Designing a minibinder against ribosomal protein uL11

A tyrosine on one of the strands of mammalian large ribosomal subunit protein uL11 marks the site studied here. The binder is an 88-residue miniprotein. All structures and binding outcomes below come from computation, and none has been measured.

Target: MPPKFDPNEIKVVYLRCTGGEVGATSALAPKIGPLGLSPKKVGDDIAKATGDWKGLRITVKLTIQNRQAQIEVVPSASAPIIRALKEPPRDKKKQKNIKHSGNITFDEIVNIARQMRHRSLARELSGTIKEILGTTQSVGCNVDSWHPHDIIDDINNGVVECPAS

Starting binder: GRYTEEEEEEFYEKVFERLKDRLEEYKKKGYTIKYKPIPIIDLDDDDDDDEELALDIIVKDKNGNVVQTYIIRVPENNPNYIEIYKSQ

In silico complex, binder last:
């Protein structure tokens, strides 16, 4: 396929990295170099933009136009859940896919649901809360010392009332 | 890719099951649905095998206007799960 380059064309690239860290620019170069971007500069900008997620694995969206990149952090729900657990720092060299255990409060679940509301499939906040509880169950954590599925059942049965907003 | 053919098939089956009713509603309206694989570059991994199980779903009406998009991916910190987001 012959290469075509239009600097006015909008290109979107998704990345995974550790927040606050300058990642492997060798992985960036083949994808963004032909678009007129410096992999080193973009890597530095990503590290700066992801500072709130220091030490956590997150996803970043690059929107590229006119040889410039706009950076947007678009984490999954698991990232704010794990951040809320306040686990001790881990050695990245030894483990990449850590199963978590721990406890998070229902108030924190609600706050995460509010942060994720605009990307949620749910029609109302209670549905988004149930989505976050499902992620919490998959991560392996309890909520107020209960299994997340029990709280989901209580929301469905009307035993637990969720805020409207 | 990085995943077996069976793992890729399981990923697509989960996506279809989660969105089944919405996709059927779109089809009843005569809307078109396109599935676009998303390359996700892993900056923490020096291995150049960076294929991820991620998918962009684009729904267009009869006139070709985008009415909804979804992004589906395996979470960064929870590899045993899939997540579906509106990506507008």
């Amino acid at each position: 396929m012959p290469p075509k380059f239009d600097p006015n064309e909008i290109k979107v690239v998704y990345l995974r990295c550790t927040g606050g860290e300058v990642g492997a620019t060798s992985a960036l170069a083949p994808k963004i170099g032909p678009l007129g971007l410096s992999p080193k500069k973009v890597g530095d900008d990503i590290a700066k933009a992801t500072g709130d997620w220091k030490g956590l694995r997150i996803t970043v969206k690059l929107t590229i136009q006119n040889r410039q990149a706009q950076i947007e952090v678009v984490p999954s729900a698991s990232a704010p859940i794990i951040r809320a657990l306040k686990e001790p720092p881990r050695d990245k060299k030894k483990q990449k896919n850590i199963k978590h255990s721990g406890n998070i409060t229902f108030d924190e679940i609600v706050n995460i649901a509010r942060q994720m509301r605009h990307r949620s499939l749910a029609r109302e906040l209670s549905g988004t809360i149930k989505e976050i509880l499902g992620t919490t169950q998959s991560v392996g954590c309890n909520v107020d010392s209960w299994h997340p599925h029990d709280i989901i059942d209580d929301i469905n049965n009307g035993v637990v009332e969720c805020p409207a907003s | 890719g990085r995943y077996t053919e069976e793992e890729e098939e399981e990923f697509y089956e989960k996506v279809f099951e989660r969105l089944k009713d919405r996709l059927e509603e779109y089809k009843k309206k005569g809307y078109t649905i396109k599935y676009k694989p998303i390359p996700i570059i892993d900056l923490d991994d020096d291995d150049d095998d960076d294929e991820e199980l991620a998918l962009d779903i684009i729904v267009k009406d009869k006139n070709g206007n985008v009415v909804q998009t979804y992004i589906i991916r395996v979470p960064e910190n929870n590899p045993n799960y899939i997540e579906i987001y509106k990506s507008q």

At the outset, the binder's first strand pairs with the target strand carrying Tyr14 and Arg16. Its last strand lies along target Arg119 and Leu121.

Mutating Val74 to Pro, in the binder's third strand, is computed to be favorable. The backbone hydrogen bond to target Arg16 persists, and neighboring binder Pro75 gains one too. Proline may hold this segment in a suitable shape. The variant becomes the best design so far.

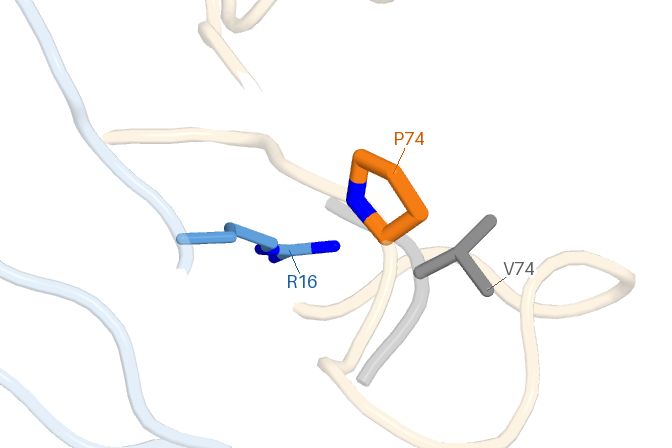
Val74 to Pro beside target Arg16, with the old side chain gray, the new one orange and target residues blue. Each close-up shows one of several predicted models, with close polar atoms joined by dashes; the text follows the consensus of the predictions, so the two can differ.

Arg73 to Leu, next door, leaves predicted affinity about the same and is not kept. Leucine still touches target Thr59 but gives up hydrogen bonds to it and to the target's Val74 backbone. Removing a positive charge near target Arg16 and Arg119 may offset that loss.

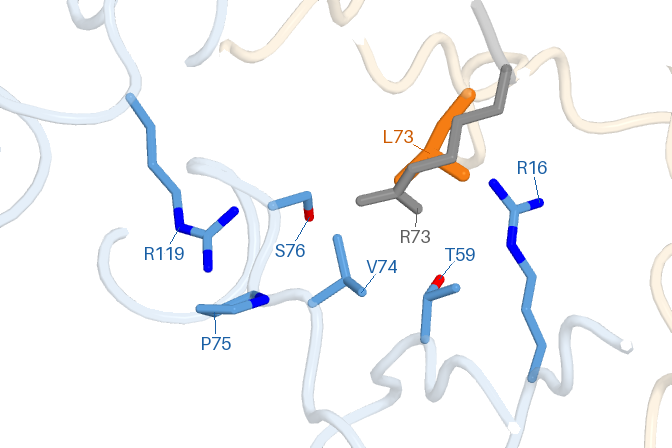
Arg73 to Leu, with target Arg16, Thr59 and Arg119.

Together, Glu76 to Gln and Glu83 to Asp are expected to reduce affinity sharply. Loop residue Glu76 had hydrogen-bonded to target Arg57, Thr59 and Ser76, whereas glutamine makes no lasting contact. In the last strand, the shorter Asp83 loses the hydrogen bond to target Ser76. Either loss could matter, and both mutations are dropped.

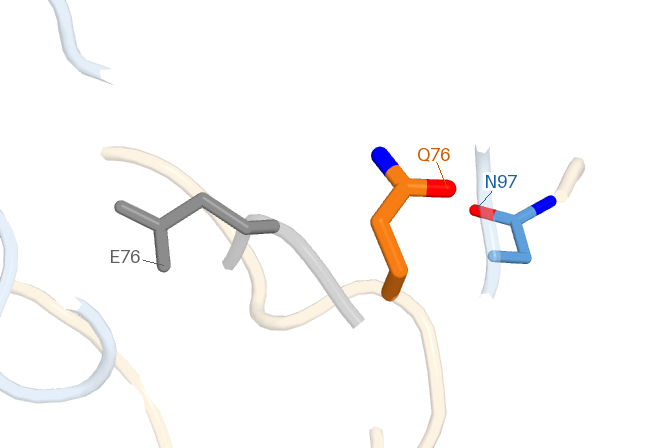
Glu76 to Gln near target Asn97, with the old binder laid onto the new pose.

The pairing of Ile38 to Ala with Ala54 to Pro is computed to be strongly unfavorable. Ile38, in the first strand, covered target Val12, Val13 and Tyr14, and alanine no longer reaches them. Proline loses a faint contact with Tyr14 and may also distort the binder's second strand, so the cause cannot be assigned to one mutation.

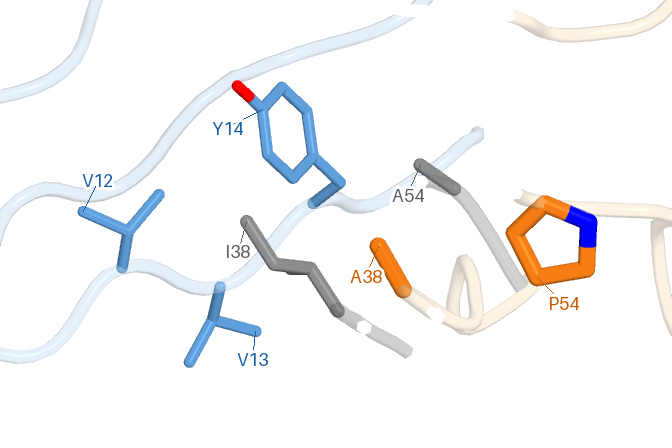
Ile38 to Ala and Ala54 to Pro, with target Val12, Val13 and Tyr14.

Glu76 to Ser is expected to reduce affinity. Serine only grazes target Arg16, and the glutamate's hydrogen bonds are gone. Since glutamine also lost these contacts, the position probably needs both reach and negative charge beside target Arg16 and Arg57. Glu76 stays.

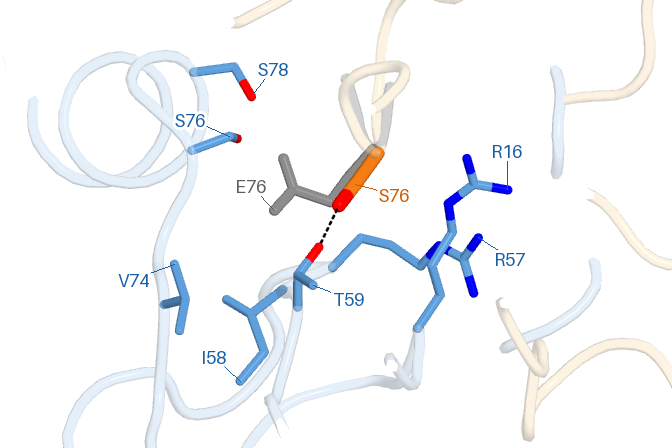
Glu76 to Ser, with target Arg16, Arg57, Thr59 and Ser76.

No real change in affinity is predicted for Lys86 to Arg, in the last strand. Arginine preserves the backbone pairing with target Arg119 and adds hydrogen bonds to the backbone of target Arg117, His118 and Ser120. Its charge also comes close to Arg117, which may cancel the gain. Lysine is retained.

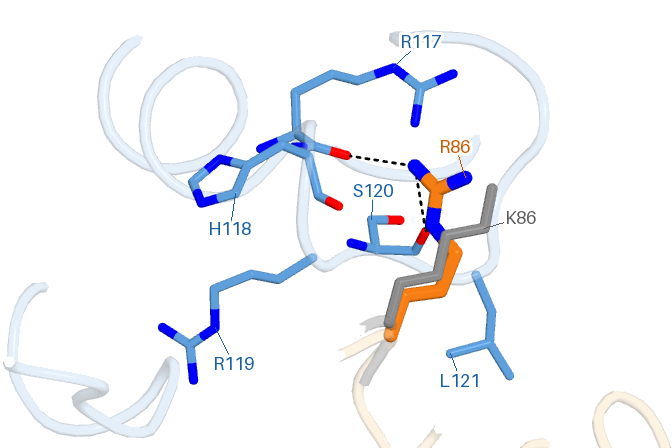
Lys86 to Arg, with target Arg117 through Leu121.

Ile84 to Leu, on the same strand, is computed to be neutral and is not adopted. Both side chains rest against target Leu121, which seems to accept either hydrophobic shape.

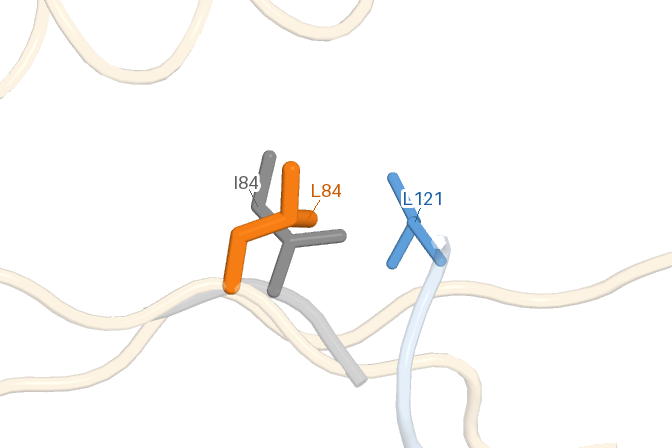
Ile84 to Leu beside target Leu121.

Combining Tyr3 to Thr with Asp42 to Glu has little effect on expected affinity. Near the binder's N-terminus, threonine loses the tyrosine's contacts with target Gln137, His147 and His149, while binder Glu7 picks up Gln137 and His149. In the first strand, either acid forms a salt bridge with target Arg57. Neither mutation is kept.

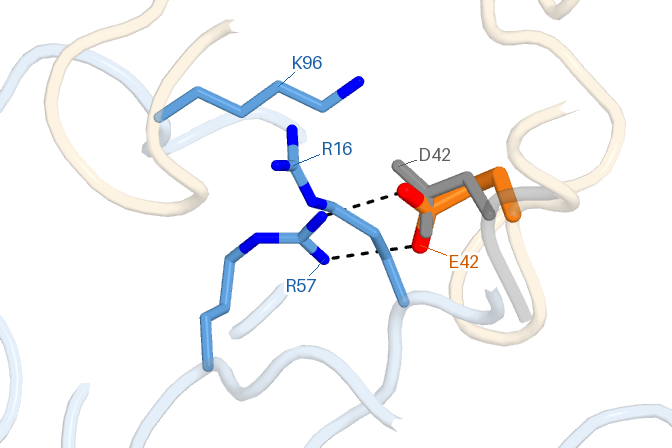
Asp42 to Glu, with target Arg16, Arg57 and Lys96.

Ile71 to Gln with Asn77 to Phe is expected to enhance affinity. In the third strand, Gln71 trades contact with target Tyr14 for a hydrogen bond to target Arg119. The loop asparagine had touched target Ile82, while phenylalanine lies against target Ser78, Ser138 and Val139. Burying the ring plausibly helps, though the two mutations are not separated. Both enter the best design so far.

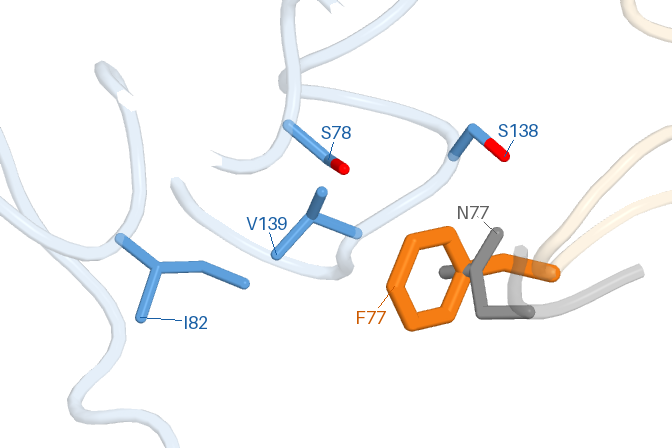
Asn77 to Phe, with target Ser78, Ile82, Ser138 and Val139 and the old binder laid onto the new pose.

Ile38 to Leu is computed to be highly unfavorable. Leucine keeps target Tyr14 but loses Val12 and Val13, and binder Pro39 no longer forms its backbone hydrogen bond with Tyr14. Isoleucine, branched next to the backbone, may be better at supporting the strand pairing.

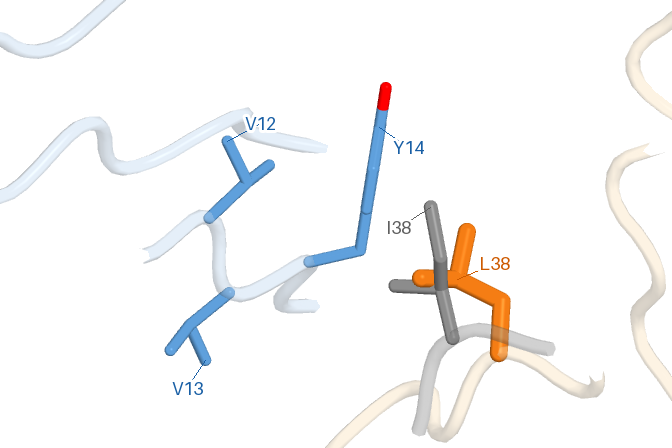
Ile38 to Leu, with target Val12, Val13 and Tyr14.

For Ile38 to Met, a large drop in affinity is expected. Methionine reaches target Val12 and Tyr14 but misses Val13, and the Pro39 hydrogen bond again disappears. Hydrophobicity alone appears insufficient here, and isoleucine stays.

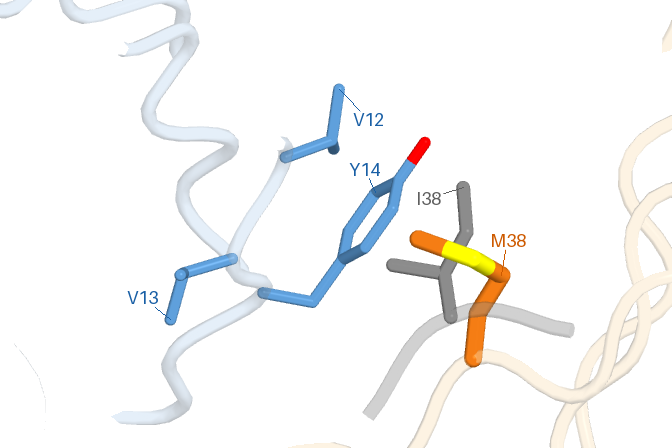
Ile38 to Met, with target Val12, Val13 and Tyr14.

The loop mutation Pro75 to Asn is computed to be favorable. By this stage the proline has no stable target contact, whereas asparagine hydrogen-bonds to target Ser78 and touches Ser138. A small amide seems well matched to these serines. Binder Glu51 also gains a salt bridge with target Lys31, although Gln71 loses its bond to target Arg119. Asn75 is carried forward.

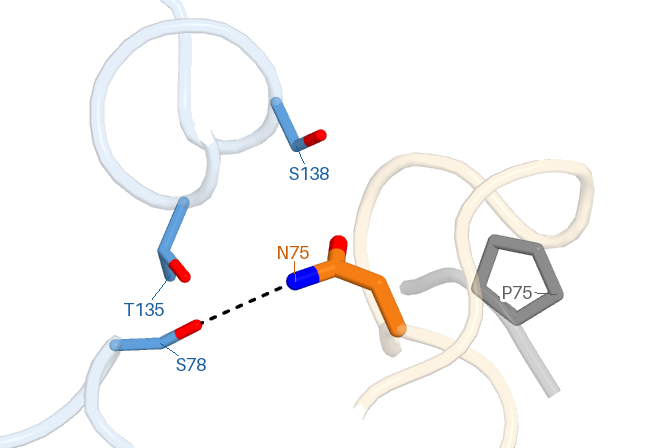
Pro75 to Asn, with target Ser78, Thr135 and Ser138.

Ile40 to Met and Asn78 to Lys are jointly expected to enhance affinity. In the first strand, methionine keeps the contacts with target Tyr14 and Arg16 and extends to Thr59. Loop residue 78 touches target Ser138 before and after. The methionine's extra reach is a possible explanation, but neither mutation is tested alone. This is now the best design so far.

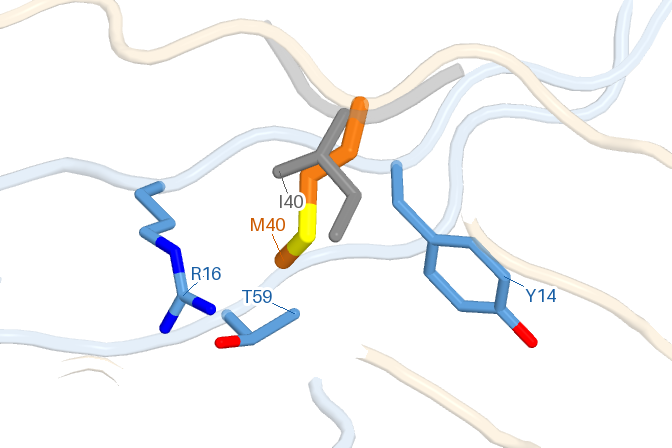
Ile40 to Met, with target Tyr14, Arg16 and Thr59.

A variant with Asp56 to Tyr and Arg73 to Ile is computed to be very unfavorable. Asp56, in the second strand, had a hydrogen bond to target Tyr14 and a salt bridge with target Lys61, and tyrosine merely leans on Lys61. Ile73 touches Tyr14 and Thr59 but cannot replace the arginine's hydrogen bonds to target Val74 and Ser76. The combined polar losses probably explain the result, and both mutations are discarded.

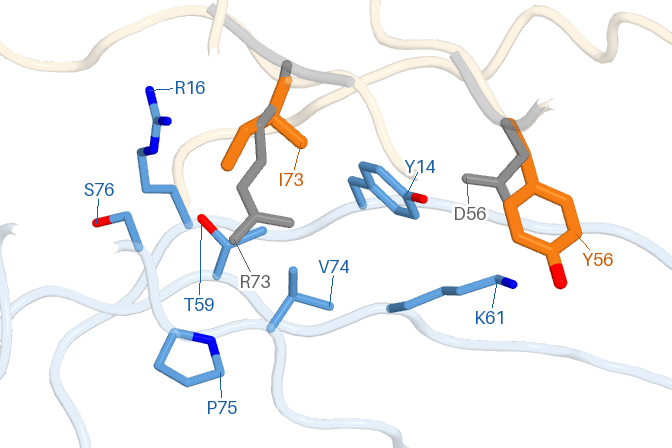
Asp56 to Tyr and Arg73 to Ile, with target Tyr14, Thr59, Lys61 and Ser76.

Arg73 to Ala is expected to reduce affinity. Alanine only brushes target Arg16, losing both the hydrogen bonds and the contact with target Thr59. Leucine kept that contact and was neutral in an earlier background, so side-chain bulk may matter more than charge. Arg73 remains.

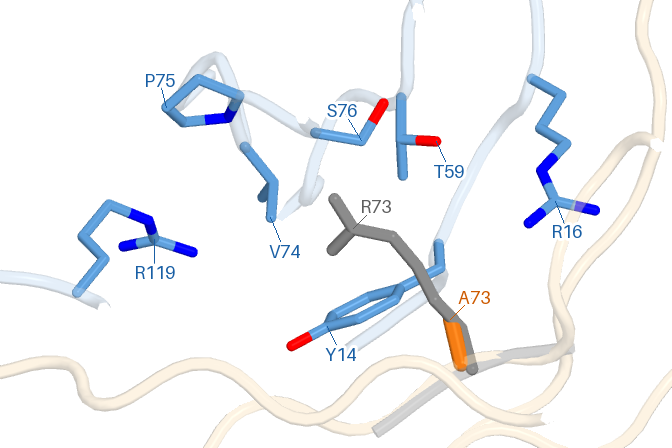
Arg73 to Ala, with target Arg16, Thr59, Val74 and Ser76.

Ile38 to Glu plus Met40 to Asn is expected to reduce affinity greatly. Glutamate leaves target Val12, Val13 and Tyr14, and asparagine retains only Arg16. Binder Pro39 and Ile41 both lose their backbone hydrogen bonds with Tyr14, suggesting that the strand pairing loosens without its hydrophobic cover. The pair is rejected.

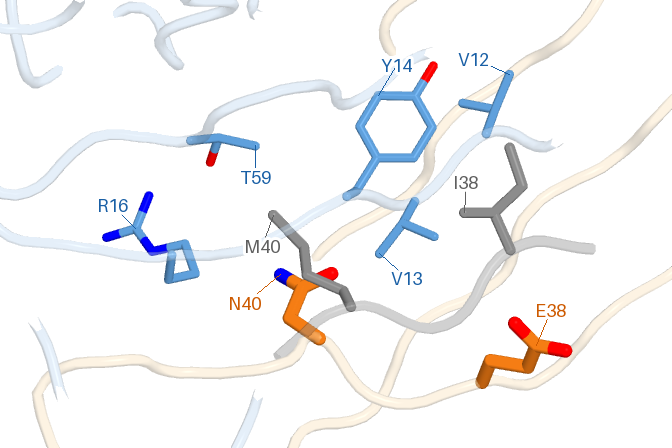
Ile38 to Glu and Met40 to Asn, with target Val12 through Tyr14, Arg16 and Thr59.

The best design overall carries Ile40 to Met, Ile71 to Gln, Val74 to Pro, Pro75 to Asn, Asn77 to Phe and Asn78 to Lys. Its predicted binding is far better than the starting design's, and its interface is modelled with confidence.

Final binder: GRYTEEEEEEFYEKVFERLKDRLEEYKKKGYTIKYKPIPMIDLDDDDDDDEELALDIIVKDKNGNVVQTYQIRPNEFKPNYIEIYKSQ

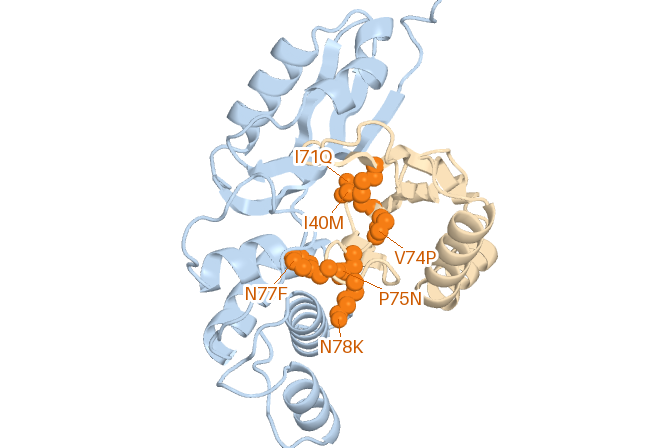
The final complex, with the target pale blue, the binder pale orange and the mutated side chains as orange spheres.

The predictions favor a binder strand paired with target Tyr14 and Arg16, with isoleucine specifically at binder position 38 and a hydrophobic side chain such as methionine at 40. They favor acids facing the target's positive charges: Glu76 and either acid at 42 by target Arg57, and probably Asp56 by target Lys61. Binder position 73 appears to need enough bulk to reach target Thr59. Proline suits 74, asparagine at 75 suits target Ser78, and phenylalanine at 77, introduced alongside Gln71, fits against target Val139. Toward target Leu121, the binder tolerates isoleucine or leucine at 84 and lysine or arginine at 86. The changes to avoid are replacing Ile38, even with a similar hydrophobic residue, shortening or neutralizing Glu76, and trimming position 73 to alanine.